Replacing residues in a minibinder against a Flavobacteriaceae cupin domain protein

Target, a cupin domain protein from Flavobacteriaceae: MISRKLIYISIVMANVVGCSGTSHLKQQETIFPKGTEITNDHFTGTAWLNMLAPPDGLNTMYAGLVTFEPGARTNWHSHPAGQILIVTQGEGYYQEEGEPKRILRNGETIKCMPNVKHWHGATPNSAVAHIAISDRHQGPAQWYDPVTDNEFLN

Starting binder: GLNPSERRIQSAGLDIVDEMIEEDIFTAFDTVLDLAKRVERADRSGGASDAQVEIVNALYARAAQSLF

Predicted structure:
């Protein structure tokens, strides 16, 4: 009954107060901050999201920077409108259901077709960051099982 | 940081956002984004507290994650 807007909680520019505190010897320069830690069930390991371009009713496309620590990855999932991944730092895995796993490196792009079940994330030894671009037009992502250690390593 | 009362408000807000996400992810995101913009405007005019800003940032992060 009561609109969510009556839970009046102020906001800032949805600035993500992220700690950039990896303990690595040297940090690569990046255009965008890492964002906030992802806390939902759709990921294994540690990852962060920075929403770069939110969707709205007039422009239904959206883009976020997702950063994965080594070993971290998404569950299996699909996007009804497809998804574009652009690797901006490091290298990571990408795999479609029924296909061999691939390594995507900094500067590489994947265009995942609508409804194709896939996963992506870091490698065991390298972090990865990518811009993920999707469209809300055809509905939300469909999420499936976590990627097992066996699937991730082999 | 948040005091205990503010933490309870944040926790309640996160529970509400989670319920909204279960019903319709994009409606949940649109709702939280609208709240975020309202608080941003208030903050620019000096009308938002640090706690209000921190709480809404947490809500926005939760809703944004559901898109990815």
């Amino acid at each position: 009954m009561i609109s969510r807007k009556l839970i009046y909680i102020s906001i800032v520019m949805a600035n993500v107060v992220g700690c950039s505190g990896t303990s690595h010897l040297k940090q690569q320069e990046t255009i965008f901050p890492k964002g906030t830690e992802i806390t939902n069930d759709h990921f294994t390991g540690t990852a962060w999201l920075n929403m770069l371009a939110p969707p709205d009713g007039l422009n239904t496309m959206y883009a976020g920077l997702v950063t994965f620590e080594p070993g971290a990855r998404t569950n299996w999932h699909s996007h009804p409108a497809g998804q574009i991944l652009i690797v901006t730092q490091g290298e990571g895995y990408y795999q479609e259901e029924g296909e061999p796993k691939r390594i995507l490196r900094n500067g590489e792009t994947i265009k995942c077709m609508p409804n194709v079940k896939h996963w992506h994330g870091a490698t065991p030894n390298s972090a990865v960051a990518h811009i993920a671009i999707s469209d809300r037009h055809q509905g939300p992502a469909q999420w499936y099982d976590p990627v097992t250690d066996n699937e991730f390593l082999n | 940081g948040l005091n205990p009362s503010e933490r309870r408000i944040q926790s309640a807000g996160l529970d509400i956002v989670d319920e909204m996400i279960e019903e319709d992810i994009f409606t949940a995101f649109d709702t939280v984004l609208d709240l975020a913009k309202r608080v941003e405007r208030a903050d620019r005019s000096g009308g938002a507290s640090d706690a209000q800003v921190e709480i809404v940032n947490a809500l926005y992060a939760r809703a944004a994650q559901s898109l990815f």

Every structure and effect described here was computed by a predictive model, not measured.

Round 1 tested N57K+R62L, whose predicted effect on binding was strongly detrimental. Both positions lie in the binder's third helix, where N57 had grazed target V12, M13 and A14, and R62 had brushed target T39. The variant could not be placed reliably on the target. Such light contacts did not explain so large a loss, and the starting design remained the current lead.

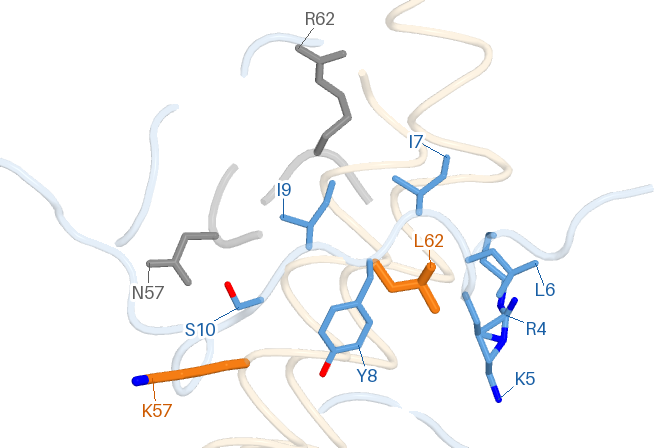
N57K+R62L overlaid on the earlier pose near target R4 to S10, with old side chains in gray, new ones in orange and target residues in blue. Each close-up shows one of several predicted models, with close polar atoms joined by dashes; the text follows the consensus of the predictions, so the two can differ.

With F26D+V39L in round 2, the binder was predicted to rank alongside the current lead. In the second helix, F26 had rested against target Y62, R136, G139 and P140, whereas D26 touched only R136. L39 lost the contact that valine had made with target I11, and the pose shifted. A negative charge near arginine may have offset the lost aromatic surface. Neither replacement was kept.

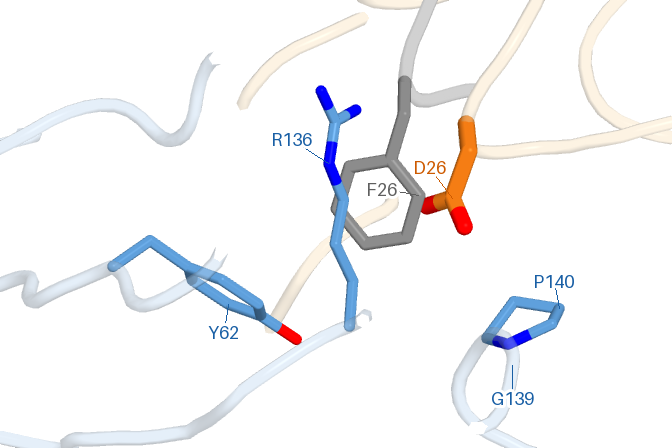
F26D beside target Y62, R136, G139 and P140.

The Q52T+V53Y variant of round 3 was predicted to roughly keep its affinity. In the third helix, Q52 had skimmed target S10 and I11, and V53 had leaned on target V12. The pose moved, and neither new residue found a lasting partner, suggesting that these contacts near the target's N-terminus contributed little. The current lead stayed.

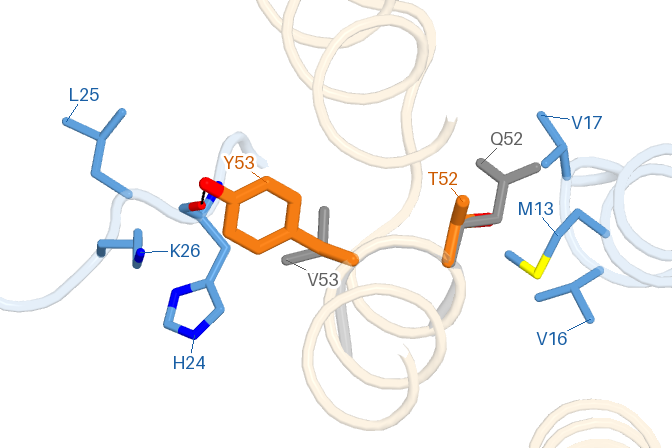
Q52T+V53Y, with the old binder overlaid on the new pose, near target M13, V16, V17 and H24 to K26.

Round 4 assessed F26Q+F29W+Y60K+F68W, which was predicted to bind far less strongly than the current lead and gave no dependable pose. All four replacements altered aromatic residues. Besides removing the F26 ring, they enlarged F29, which had covered target M51, P54 and P55, and put a charge at Y60, on the edge of that patch. The binder's terminal F68 had nestled among target L49, M51, Y62, A63, G64 and A132. Tryptophan may have been too bulky there, but no single replacement could be blamed.

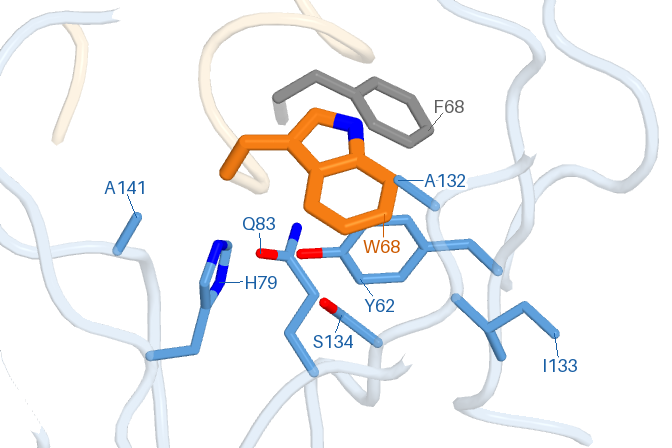
F68W overlaid on the earlier pose, with target Y62, H79, Q83, A132, I133, S134 and A141.

In round 5, the computed effect of N57S+Y60V on binding was sharply unfavorable, and the variant's position on the target was uncertain. Both side chains became smaller, but N57 had only fringed target V12 to A14, and Y60 target M51 and P54, so the contacts offered little explanation. Valine's modest tendency to form helices may have played a part.

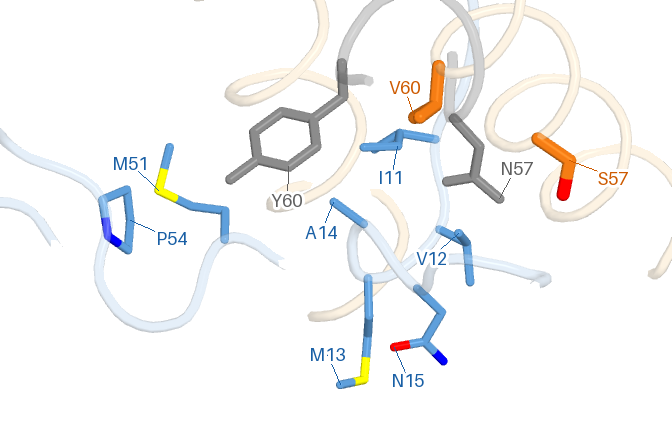
N57S+Y60V overlaid on the earlier pose, near target I11 to N15, M51 and P54.

With L33M+Q65R in round 6, the binder was expected to rank far below the current lead, without a trustworthy pose. L33, in the second helix, had lightly touched target P54 and P55. Q65, near the end of the third, had lain against target I38 and hydrogen-bonded to the backbone of target E37 and T39. Glutamine's amide can both donate and accept hydrogen bonds, while the longer arginine side chain only donates and may have fitted this loop poorly.

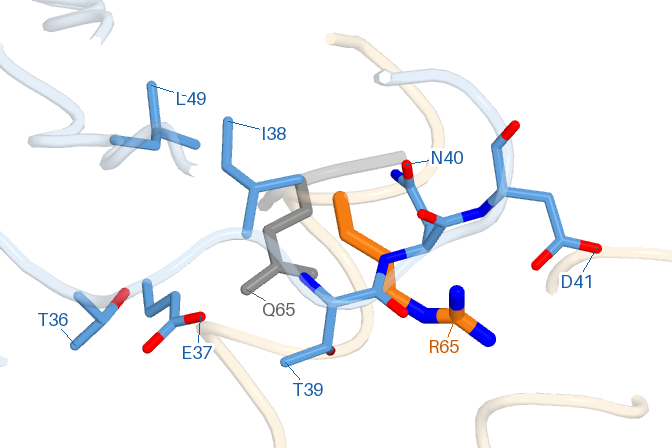
Q65R overlaid on the earlier pose, beside target T36 to D41 and L49.

The F29M+S49N+V53D+Q65I variant of round 7 lost much of its predicted affinity and could not be positioned with confidence. Binder S49, in a loop, had no regular partner. The other replacements removed the F29 ring from target M51, P54 and P55, put a charge where V53 had met target V12, and left position 65 without a hydrogen-bonding side chain. A second setback involving Q65 hinted that its amide mattered, though other causes were possible.

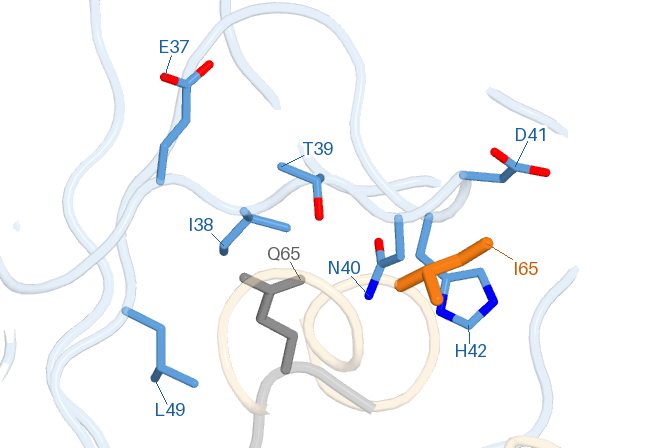
Q65I overlaid on the earlier pose, beside target E37 to H42 and L49.

Round 8 examined F26M+A61V, and the modelled binding was much weaker than that of the current lead, with no reliable pose. Methionine replaced the ring lying between target Y62 and P140, while valine added a branch where A61, in the third helix, had sat against target T36. Since position 26 had tolerated aspartate in round 2, crowding at position 61 was a plausible but unproven cause.

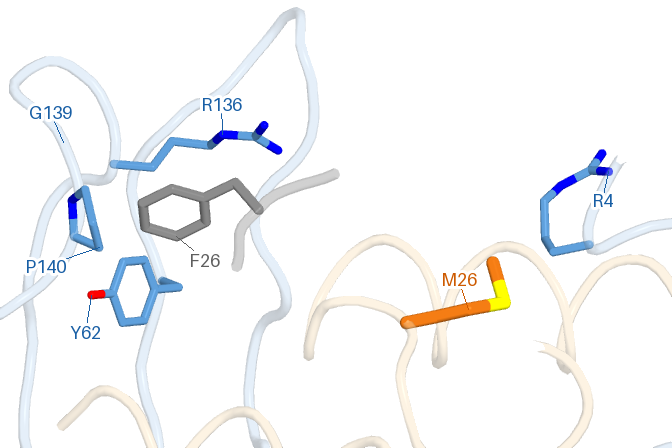
F26M overlaid on the earlier pose, with target R4, Y62, R136, G139 and P140.

For M20S+V53Q+L59Q+L67M in round 9, the predicted effect on binding was severely detrimental, and the pose was again unresolved. Binder M20 had no stable target contact, V53 had met target V12, and L59 had just reached target I9. Making all three polar could have weakened the binder's own helical packing. L67 had fitted against target P55 and Y62, with a backbone hydrogen bond to Y62, and flexible methionine may have filled that space less well. The starting design was still the current lead.

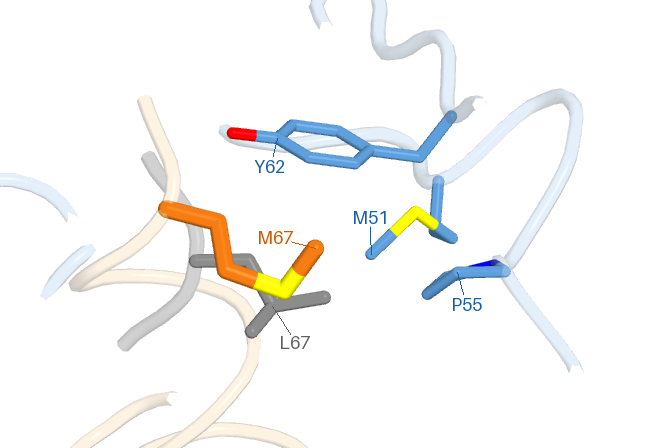
L67M beside target M51, P55 and Y62.

With L33M+E54R in round 10, the binder was predicted to rank above the current lead. M33 settled against target P54, which leucine had only grazed, plausibly because its unbranched chain could follow the proline ring. Binder position 54 made no lasting contact before or after. The pose shifted, bringing first-helix I16 against target Y8, and both M20 and E23 to target K5, the latter through a salt bridge. This variant became the current lead, and its tolerance of L33M pointed to Q65R as the likelier problem in round 6.

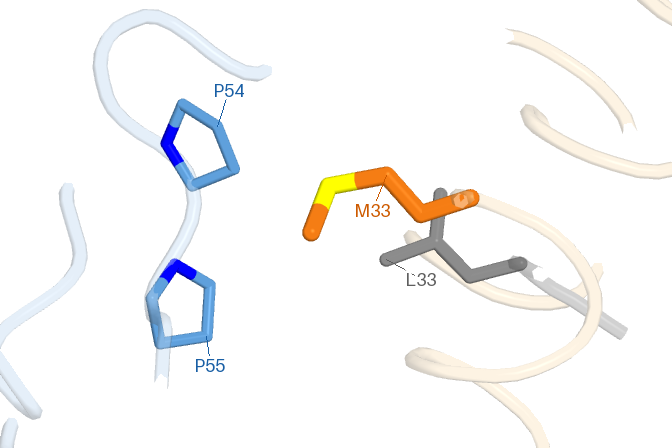
L33M beside target P54 and P55.

The G13L+E23A+T31V+S66A variant of round 11 was computed to have about the same affinity as the current lead. L13 lost glycine's faint contact with target Y8, and A23 gave up the salt bridge to target K5. Position 31 stayed out of contact, and position 66 still brushed target N40. In the shifted pose, binder I16, M20 and Q52 lost their partners, while Q65 gained a hydrogen bond to target T36. The first helix's new contacts thus seemed dispensable. These replacements were not carried forward.

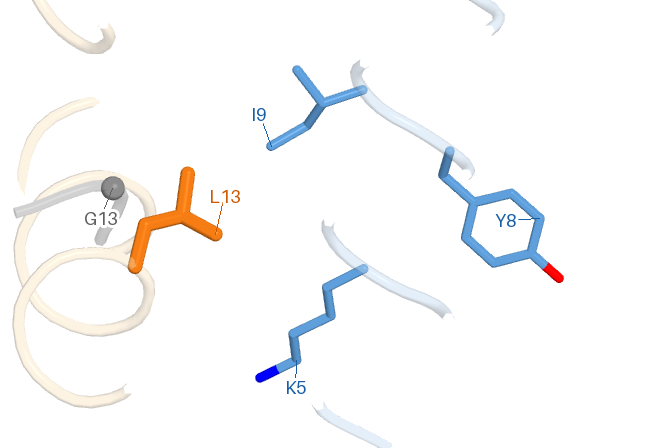
G13L near target K5, Y8 and I9.

Round 12 assessed I25P+Y60L, which was predicted to bind more strongly and became the current lead. P25 kept isoleucine's contact with target P140, and proline is often well accommodated at the start of a helix, as here. L60 gave up tyrosine's marginal contacts with target M51 and P54. As the pose adjusted, binder F26 reached target P55, and I16 left target Y8. Better seating of the second helix may have explained the gain, though neither replacement was tested alone.

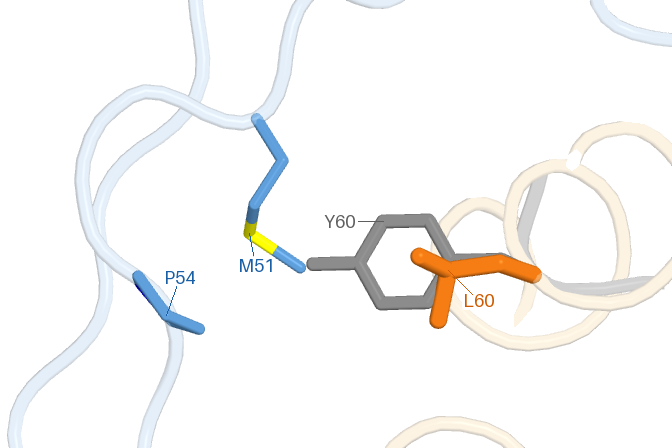
Y60L near target M51 and P54.

In round 13, the predicted effect of F26W+L35V on binding was unfavorable. W26 retained target P55, Y62, R136 and P140 but lost G139, while V35 still met target I9. Binder Q65, S66 and F68 gained hydrogen bonds to target N40, W143 and Q83, respectively. However, F29 lost target P54, Q65 lost target L49, and L67 lost target P55. The larger ring may have disturbed neighboring packing by more than the hydrogen bonds repaid, and the variant was set aside.

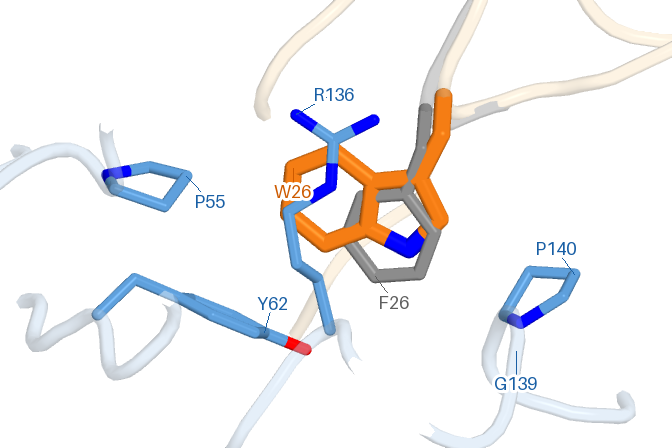
F26W among target P55, Y62, R136, G139 and P140.

With P25R+F26Y in round 14, the binder was expected to rank far below the current lead. R25 still touched target P140. Y26 hydrogen-bonded to the backbone of target G139 and stayed against R136 and P140, but left P55 and Y62. Its hydroxyl may have drawn the ring off that nonpolar surface. Losing proline's rigidity, or adding a positive charge near target R136, could also have contributed.

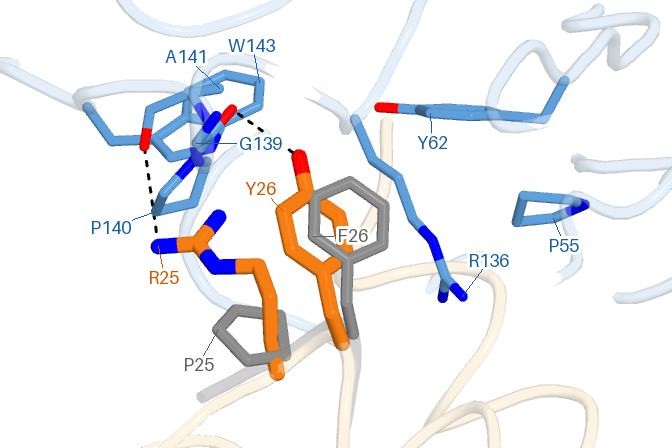
P25R+F26Y with target P55, Y62, R136, G139, P140, A141 and W143.

The G1S+A48V+Q52D+V53L variant of round 15 gained predicted affinity and became the current lead. None of these positions had held a consistent contact in the preceding lead, and S1 and D52 still did not. In a shifted pose, loop residue V48 formed a backbone hydrogen bond to target R4, and L53 lay against the same arginine, whose aliphatic stem can suit leucine. Binder Q65 lost target L49 but gained a hydrogen bond to the backbone of target N40. Engaging R4 may have helped, though the replacements' shares could not be separated.

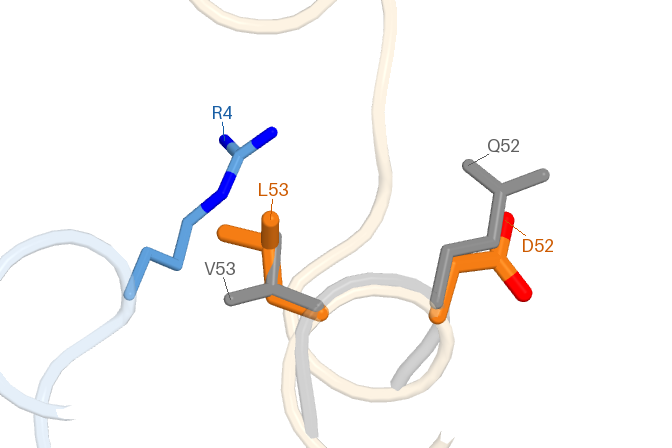
Q52D+V53L near target R4, with the old binder overlaid on the new pose.

Round 16 evaluated L2E+F26A+R54S+L60Y, which was predicted to bind less strongly than the current lead. Binder positions 2 and 54 remained out of contact, and the restored Y60 merely skimmed target M51 and P54. The pose shifted, and A26 kept only target R136, losing P55, Y62, G139 and P140. That lost surface was the most evident explanation, since alanine offered neither a ring nor the charge that may have compensated in round 2.

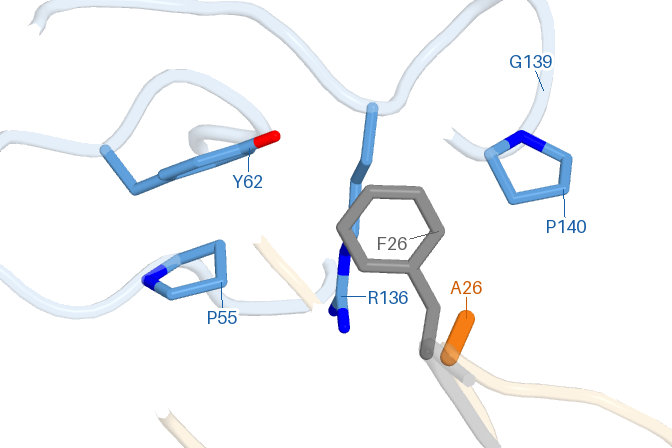
F26A with target P55, Y62, R136, G139 and P140.

The best design was therefore the one from round 15, carrying G1S+I25P+L33M+A48V+Q52D+V53L+E54R+Y60L. It had a confidently modelled interface and was predicted to bind far better than the start.

Final binder: SLNPSERRIQSAGLDIVDEMIEEDPFTAFDTVMDLAKRVERADRSGGVSDADLRIVNALLARAAQSLF

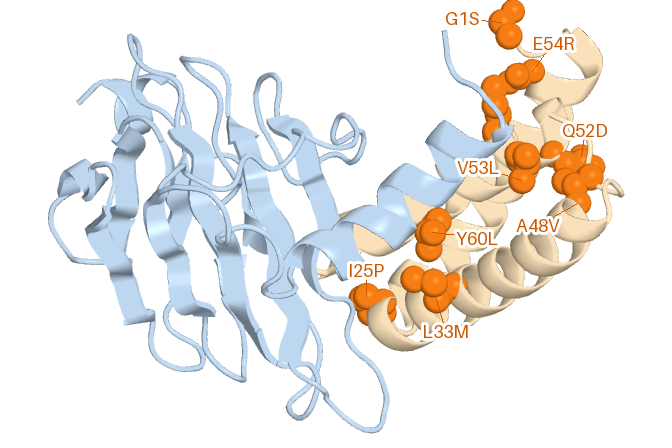
The final complex, with the target in pale blue, the binder in pale orange and side chains that differ from the start as orange spheres.

Overall, the predictions favored a binder that covered the target's nonpolar surface with well-sized side chains: F68 among target L49, M51, Y62 and A132, L67 against target P55 and Y62, and F29 and M33 over the patch around target P54. The favored design set P25 against target P140 and used F26 to span target P55, Y62 and P140. Around this core, it placed small A61 against target T36, hydrogen-bonded R62 and Q65 to the target's T39–N40 loop, and paired acidic D30 and D43 with target R136 and R4, the latter also met by V48 and L53. Contacts with the target's N-terminal segment moved between designs and were less certain guides. Although replacements were always tested in groups, the predictions argued against enlarging the aromatic side chains at 26, 29 and 68, shrinking F26 to alanine, crowding position 61, removing the Q65 amide, or trading nonpolar packing for extra hydrogen bonds.